# Molecular recognition of VirK by a helical minibinder

The starting design is a 63-residue minibinder that lays two helices and a loop against the strands and neighbouring loops of the bacterial protein VirK.

Target sequence: MIAKKLLIALSIAVPCVSAHAGPTIRLSGLTEVENALNQGASVSVAVDLSKCAPAGTTSTPGTTRGGLRINAYRITPDGTLSFADEHATVDASGQPIWQFIRYQVKPDQTVAFSTDLFALPSYNRLAPRISYACAIDQGIAFFVERH

Starting binder sequence: MTYSFDTVISLLAYYAKRNGKPAEDFEEVLRVIAELFAQGDDEIDEEDFKRIKEMLKEAEEEQ

In silico complex, binder last:
């Protein structure tokens, strides 16, 4: 007459990684990026300027690493995919700045990266436009979240 | 007639300074500026510039 009460807490391991999104898929060319965007998919961009070349009047190697999700974009008649990012931040000296970043993805898979920097709150320009020549999977990578 | 990105930002700077407003008070105008210049052209036409001016005047009048 000994009742053993064995309570087994069933722990079900989550079969997926803890992130709420499924695996990301890298898009290897402009056509794939355009197709994903035109179908309403969420496209993310990873940036590593150390893998790009200085362009225009820019002479210093890039060091910025970052990312964005494409919100608004345009495809121009020459087949260029264009999108932008802007944000308030601080520079290395702690000065508040406004940064405007433009991306132009060309049919030859090159990506023109440019940024314009302005002081806040005056909006005085701080430097000539900073430009880098990148390419898809060379400094700029595109990802779509699979559902 | 076309208007450069720097001209448009200078107009924004003028309104921000004379109203004593922090930059975030013009967030909607900045988003519109970013969208207009995202297409790779460094200039906008007079119709788009007029839109920016009207938005800045409306933001000023709500003070």
């Amino acid at each position: 007459m000994i009742a053993k009460k064995l309570l087994i807490a069933l722990s079900i391991a989550v079969p997926c990684v803890s992130a709420h999104a499924g695996p990301t898929i890298r898009l290897s060319g402009l056509t794939e990026v355009e197709n994903a965007l035109n179908q309403g998919a969420s496209v993310s961009v990873a940036v590593d300027l150390s893998k790009c070349a200085p362009a225009g009047t820019t002479s210093t190697p890039g060091t910025t690493r970052g990312g964005l999700r494409i919100n608004a974009y345009r495809i121009t008649p020459d087949g260029t995919l264009s999108f932008a990012d802007e944000h308030a931040t601080v520079d290395a000296s702690g000065q508040p700045i406004w940064q405007f970043i433009r991306y132009q993805v060309k049919p030859d898979q090159t990506v023109a990266f440019s940024t314009d920097l302005f002081a806040l709150p005056s909006y005085n320009r701080l430097a000539p436009r900073i430009s880098y020549a990148c390419a898809i999977d060379q400094g700029i990578a595109f990802f779509v979240e699979r559902h | 007639m076309t208007y450069s990105f720097d001209t448009v930002i200078s107009l924004l700077a003028y309104y921000a300074k004379r109203n004593g407003k922090p930059a975030e008070d013009f967030e909607e105008v900045l988003r519109v500026i970013a969208e207009l210049f995202a297409q790779g052209d460094d200039e906008i036409d007079e119709e788009d510039f007029k839109r920016i001016k009207e938005m800045l005047k409306e933001a000023e009048e709500e003070q």

All structures and outcomes here are computed rather than measured, so real binding may differ.

On binder helix 1, F5 and I9 meet an aromatic patch formed by target W98, F100 and F118. Helix 2 adds L30, A34 and F37, and both helices touch target Y123. Binder D6 forms a salt bridge with target R125, and D42 pairs with target R102 and R129. Below, residues belong to the binder unless marked as the target's.

## I9→A

I9, on helix 1, rests against target W98 and F118. Alanine is predicted to render the binder less sticky than the starting design. No reliable pose emerges, perhaps because a methyl group covers too little of these rings.

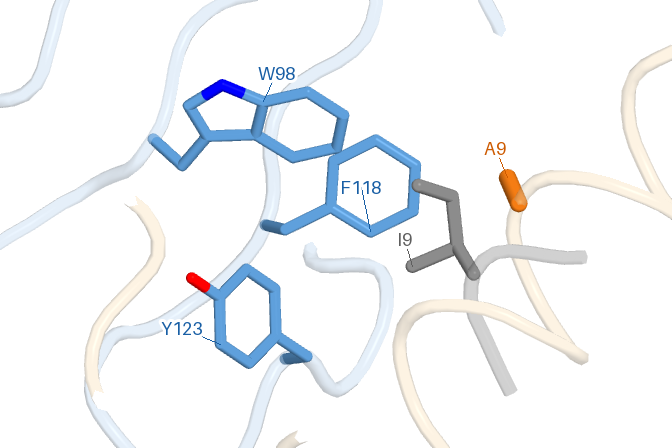
I9→A near target W98, F118 and Y123, with the old side chain gray, the new one orange and target residues blue. Throughout, dashed lines are the polar contacts of just the one model drawn; only those that persist from model to model count as bonds in the text.

## F37→M

F37, on helix 2, lies against target F100. With methionine in place, the binder is expected to underperform the running best, still the starting design. Its placement is uncertain, but a flexible chain may substitute poorly for contact between two rings.

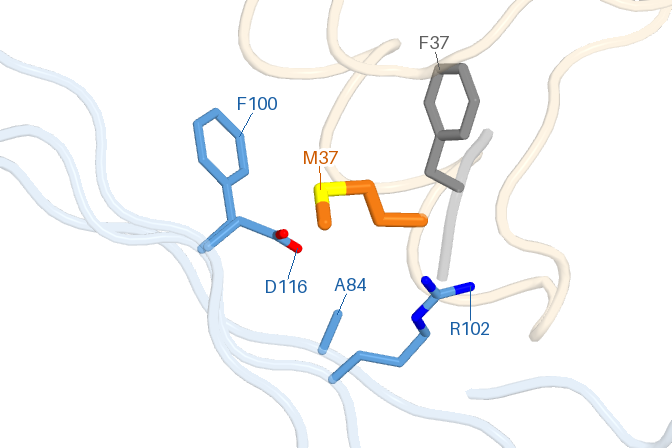
F37→M near target A84, F100, R102 and D116.

## L12→R

L12, on helix 1, touches target Y123. The arginine candidate is modelled as likely looser than the running best. It has no dependable pose; a long, charged side chain may be awkward to accommodate beside the tyrosine.

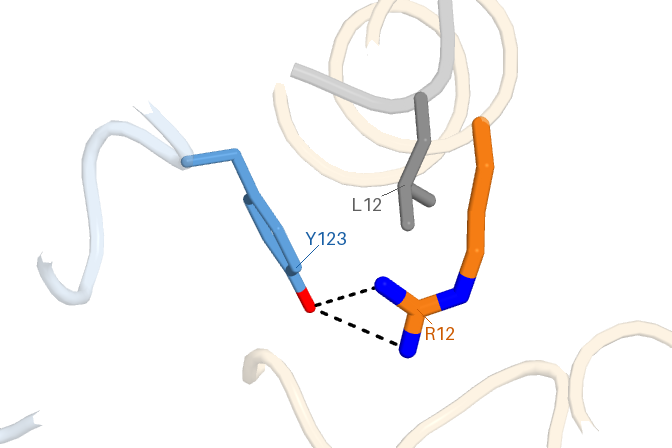
L12→R beside target Y123.

## F37→I

Isoleucine replaces the ring that meets target F100 with a branched aliphatic group. Predicted affinity is compromised. The binding geometry is unresolved, although this and the methionine result suggest that hydrophobicity alone is insufficient here.

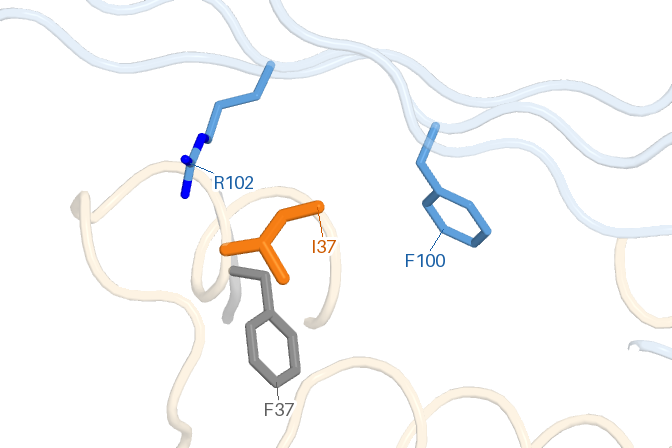
F37→I near target F100 and R102.

## A38→Q + Q39→K + D42→E

A38 ends helix 2 against target F83 and A84. In the following loop, Q39 hydrogen-bonds to target R74 and S82, and D42 pairs with target R102 and R129. This set underperforms the running best in the prediction. No clear pose shows why, though lysine might be repelled by target R74.

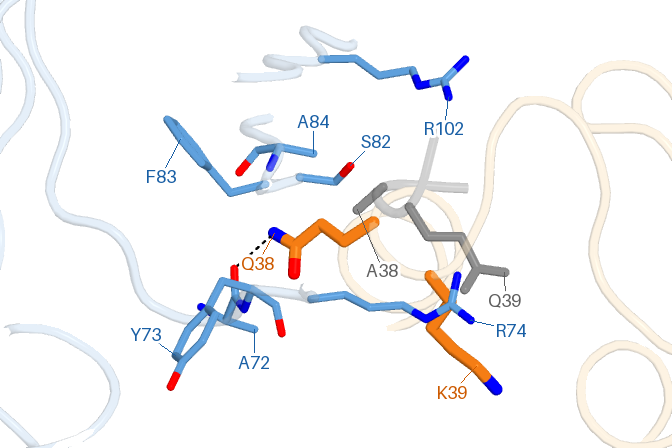
A38→Q and Q39→K near target R74, S82, F83 and A84.

## L30→F + F37→L + A38→G

Along helix 2, L30 contacts target W98 and Y123, F37 target F100, and A38 target F83 and A84. As a result of these mutations, computed affinity is lost. The pose is uncertain. Crowding, loss of a ring and a helix loosened by glycine are all possible causes.

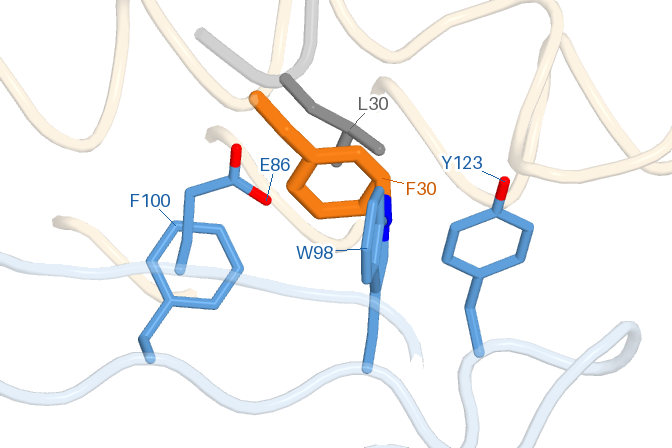
L30→F among target E86, W98, F100 and Y123.

## F5→L + I9→L + D42→W

F5 and I9 cover the target's aromatic patch, while D42 engages target R102 and R129. Together, the mutations render the modelled binder less sticky. It cannot be placed reliably. Tryptophan cannot form aspartate's salt bridges, a plausible cost that is not separated from the two leucine changes.

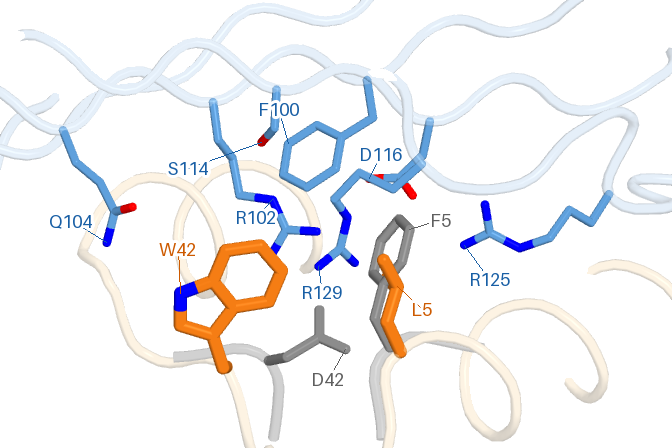
D42→W and F5→L, laid onto the earlier design's pose, near target F100, R102, D116 and R129.

## L12→K

Lysine replaces the leucine lying against target Y123. With it in place, the binder is predicted to underperform the running best. The pose is again unsettled, and the parallel with arginine suggests that long, cationic side chains suit this site poorly.

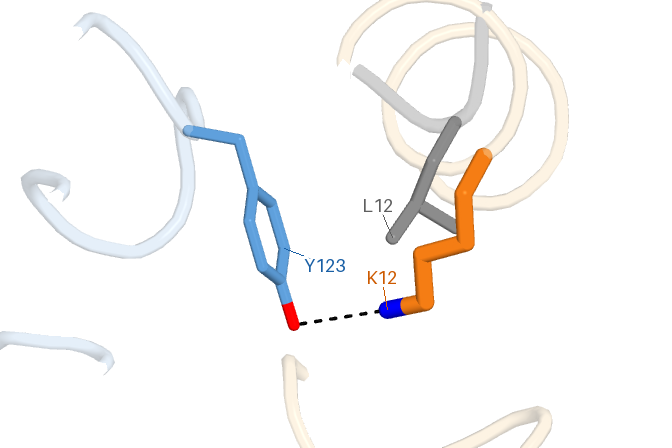
L12→K beside target Y123.

## F5→L + L12→V + R31→K

F5 contacts target W98, F100, D116 and F118, and L12 meets target Y123. R31, on helix 2, only grazes target E86. The candidate is computed to be likely tighter than the running best, and all three mutations carry forward.

L5 gives up target W98 but keeps its other partners, V12 retains target Y123, and K31 settles against target E86. E35 also reaches target A72, and F37 gains a backbone hydrogen bond to target R102. Smaller side chains may let the helices seat better, though no single mutation can be credited.

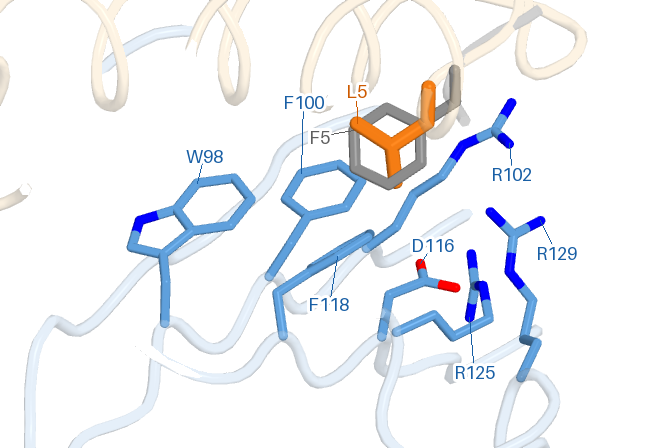
F5→L near target W98, F100, D116 and F118.

## I9→M

In the new running best, I9 touches target W98, F118 and Y123. Predicted affinity with methionine is improved, and the mutation is kept. M9 contacts target F100, F118 and Y123, while F26 also meets target Y123. A long, pliable, nonpolar chain probably fits among rings that alanine cannot reach.

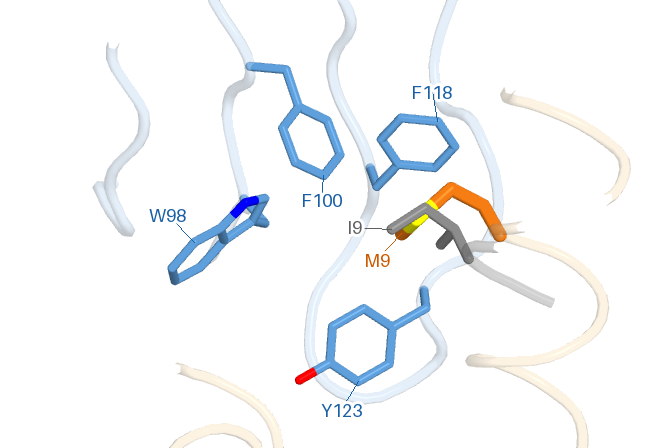
I9→M among target W98, F100, F118 and Y123.

## D6→Y + L30→A + F37→Y

D6 pairs with target R125, L30 lies against target W98 and Y123, and F37 makes its backbone hydrogen bond to target R102. In predicted binding, this set falls far below the running best. No trustworthy pose remains. Removing a charge, shrinking a hydrophobic contact and adding a hydroxyl could each contribute.

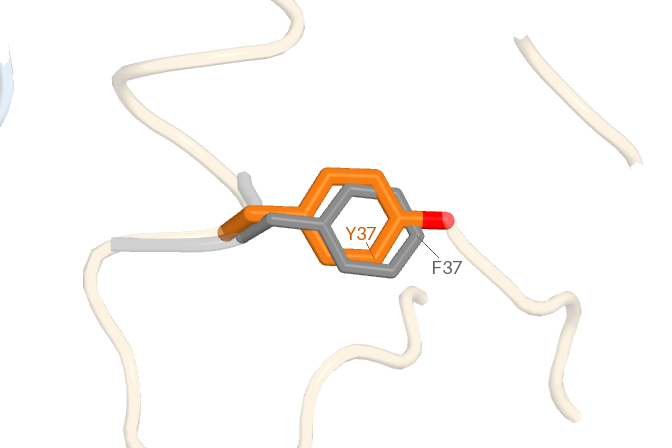
Close-up of F37→Y on the binder.

## A16→M + G40→S + D42→P

A16, on helix 1, touches target Y123. In the loop, G40 has a backbone hydrogen bond to target R102, and D42 pairs with target R102 and R129. These mutations bring a large loss of expected affinity.

M16 adds target P121 and S40 preserves the hydrogen bond, but P42 finds no lasting partner and F26 leaves target Y123. The missing salt bridges are a likely cause, perhaps compounded by proline's restricted backbone.

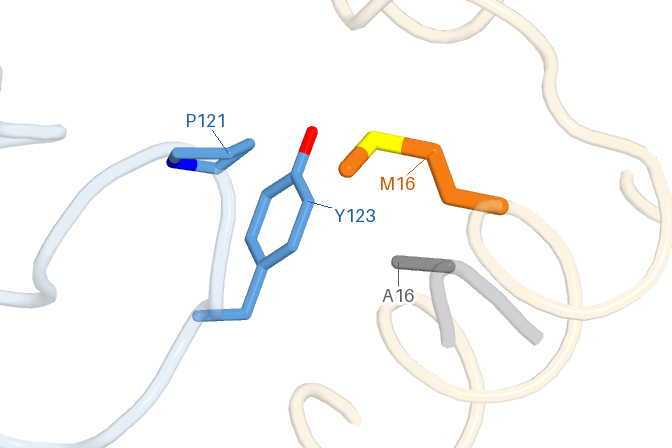
A16→M near target P121 and Y123.

## Q39→Y

Loop residue Q39 lies against target R74 and hydrogen-bonds to it. Tyrosine is predicted to render the binder stickier and joins the running best. Y39 spreads across target A72, Y73, R74 and S82, while A23 gains target P121 and A34 gains target W98. The ring's broad surface apparently outweighs the lost hydrogen bond.

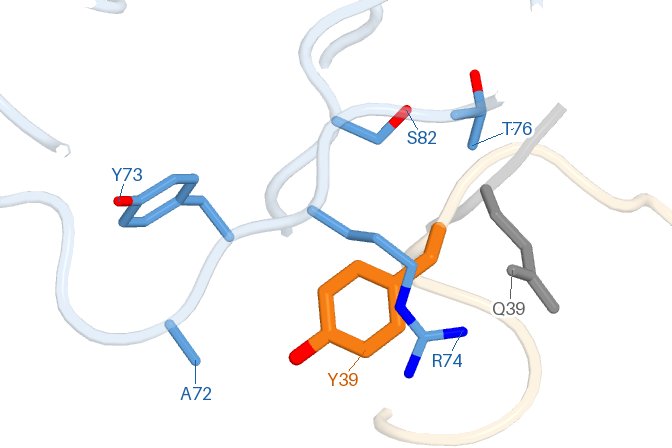
Q39→Y near target A72, Y73, R74 and S82.

## G40→N

G40 now only brushes target Q104. With asparagine in place, the binder is expected to bind less well than the running best. N40 scarcely reaches target R102, and the contacts just gained by A23 and A34 disappear. Glycine may permit a loop shape that helps seat helix 2.

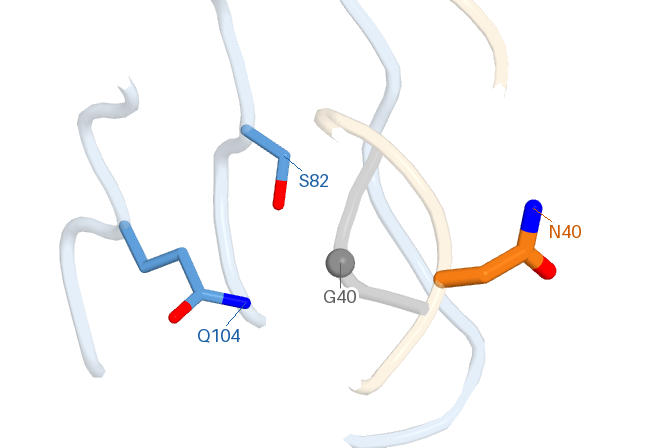
G40→N near target S82 and Q104.

## A13→M + A16→D + Y39→W

A13 and A16, on helix 1, both touch target Y123, and Y39 covers target A72, Y73, R74 and S82. The candidate is modelled as likely looser than the running best.

M13 adds target S122, D16 stays against target Y123, and W39 loses target A72. A23 loses its contact with target P121 and a backbone hydrogen bond to target Y123, which F26 also leaves. Added bulk or charge may disturb the fit around this target loop.

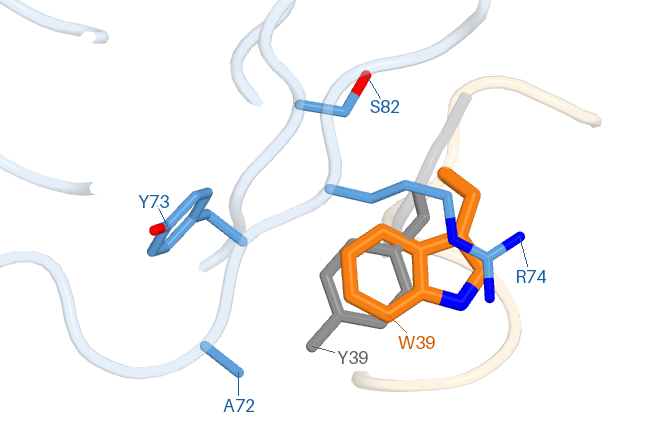
Y39→W near target A72, Y73, R74 and S82.

## L30→M + A34→M + D42→Q

L30 meets target W98 and Y123, A34 sits against target E86, W98 and F100, and D42 holds its salt bridges. Computed affinity for this set is compromised.

M30 keeps leucine's partners, but M34 and M9 lose target W98, and A16 loses target Y123. Q42 offers only a hydrogen bond to target R129. Weaker electrostatics or crowding at position 34 could be responsible.

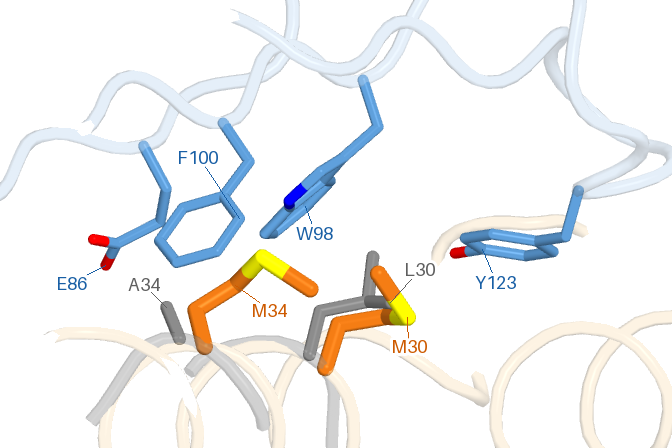
A34→M and L30→M near target E86, W98, F100 and Y123.

## A13→G + N19→T + I33→V

On helix 1, A13 touches target Y123 and N19 has no consistent partner. I33, on helix 2, skims target W98. This set outperforms the running best in the prediction and carries forward.

G13 only grazes target S122 and Y123, while T19 and V33 remain as peripheral as their predecessors. A23 loses its links to target P121 and Y123. The contacts do not explain the gain.

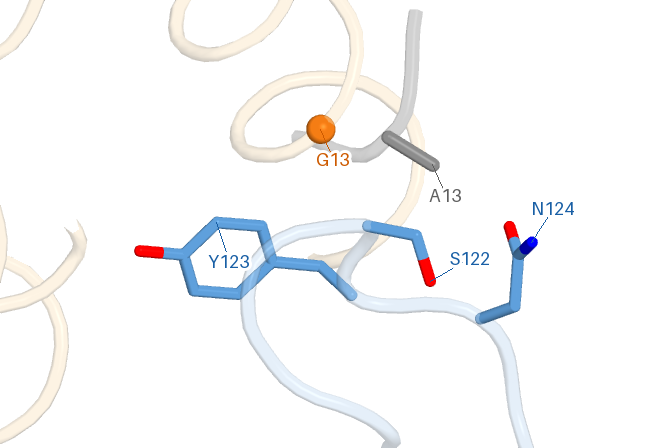
A13→G near target S122, Y123 and N124.

## A23→Q + A38→Q + D42→E

A23, on helix 2, touches target L120. A38 lightly brushes the target's strands, including F83, and D42 pairs with target R102 and R129. As a result of the mutations, predicted affinity is lost.

Q23 keeps target L120 and Q38 rests on target F83, but E42 pairs only with target R129. Although D6 and Y39 gain contacts, F26 and A34 lose some packing, and K31 loses a salt bridge to target E86. Glutamate's extra length may position its charge less well, though either glutamine could also matter.

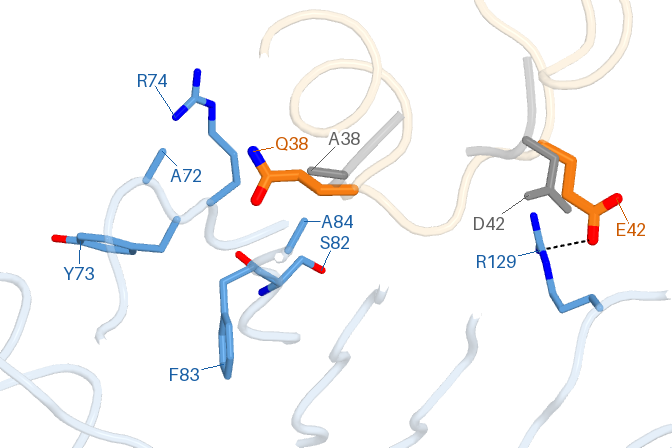
A38→Q and D42→E near target S82, F83, A84 and R129.

## M9→E

M9 now lies among target W98, F118 and Y123. Glutamate renders the modelled binder far less sticky. E9 still touches target W98 and F118, but both it and F26 lose target Y123, and K31 loses its salt bridge. D6 gains some packing against target R125. The likely penalty is stripping water from a carboxylate among aromatic rings.

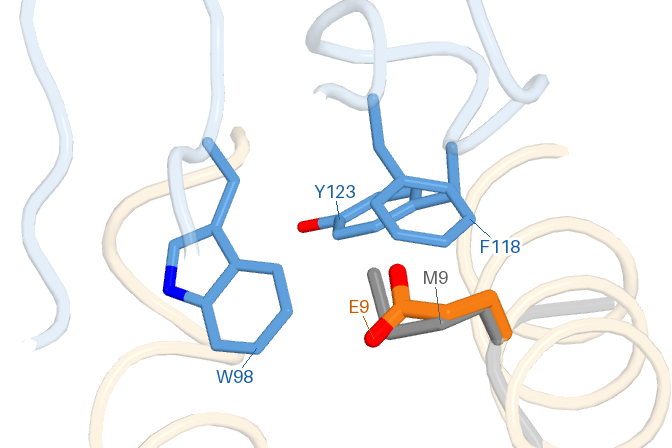
M9→E among target W98, F118 and Y123.

## The resulting design

The best design overall carries F5→L + I9→M + L12→V + A13→G + N19→T + R31→K + I33→V + Q39→Y. It is predicted to bind far better than the start, with a confidently modelled interface.

Final binder sequence: MTYSLDTVMSLVGYYAKRTGKPAEDFEEVLKVVAELFAYGDDEIDEEDFKRIKEMLKEAEEEQ

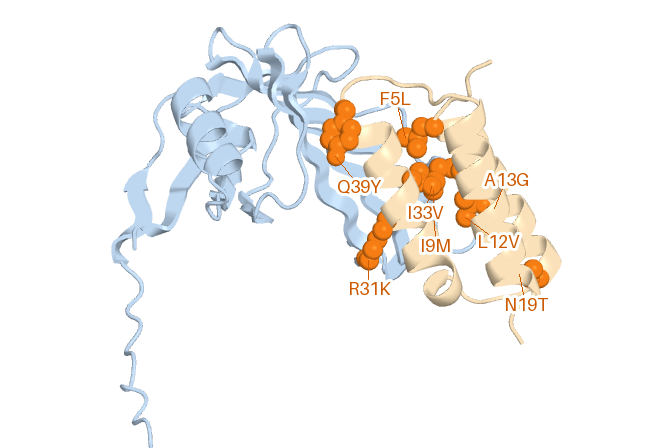
The final complex, with the target pale blue, the binder pale orange and side chains that differ from the start as orange spheres.

## What VirK wants from a binder

The predictions favor nonpolar cover over target W98, F100, F118 and Y123, supplied by L5, M9, V12, A16, F26, L30, A34 and F37. Single mutations support methionine at position 9, and phenylalanine over methionine or isoleucine at 37. In the loop, they support tyrosine at 39, against target Y73, R74 and S82, followed by glycine at 40.

Around this core, the favored design matches charges: D6 with target R125, K31 with target E86, and D42 with target R102 and R129. Every candidate replacing D42, L30 or A38 fares worse, although none changes one of them alone.

The predictions argue against alanine at position 9, arginine or lysine at 12, and asparagine at 40. Among single mutations, they weigh most heavily against glutamate at position 9, within the target's aromatic patch.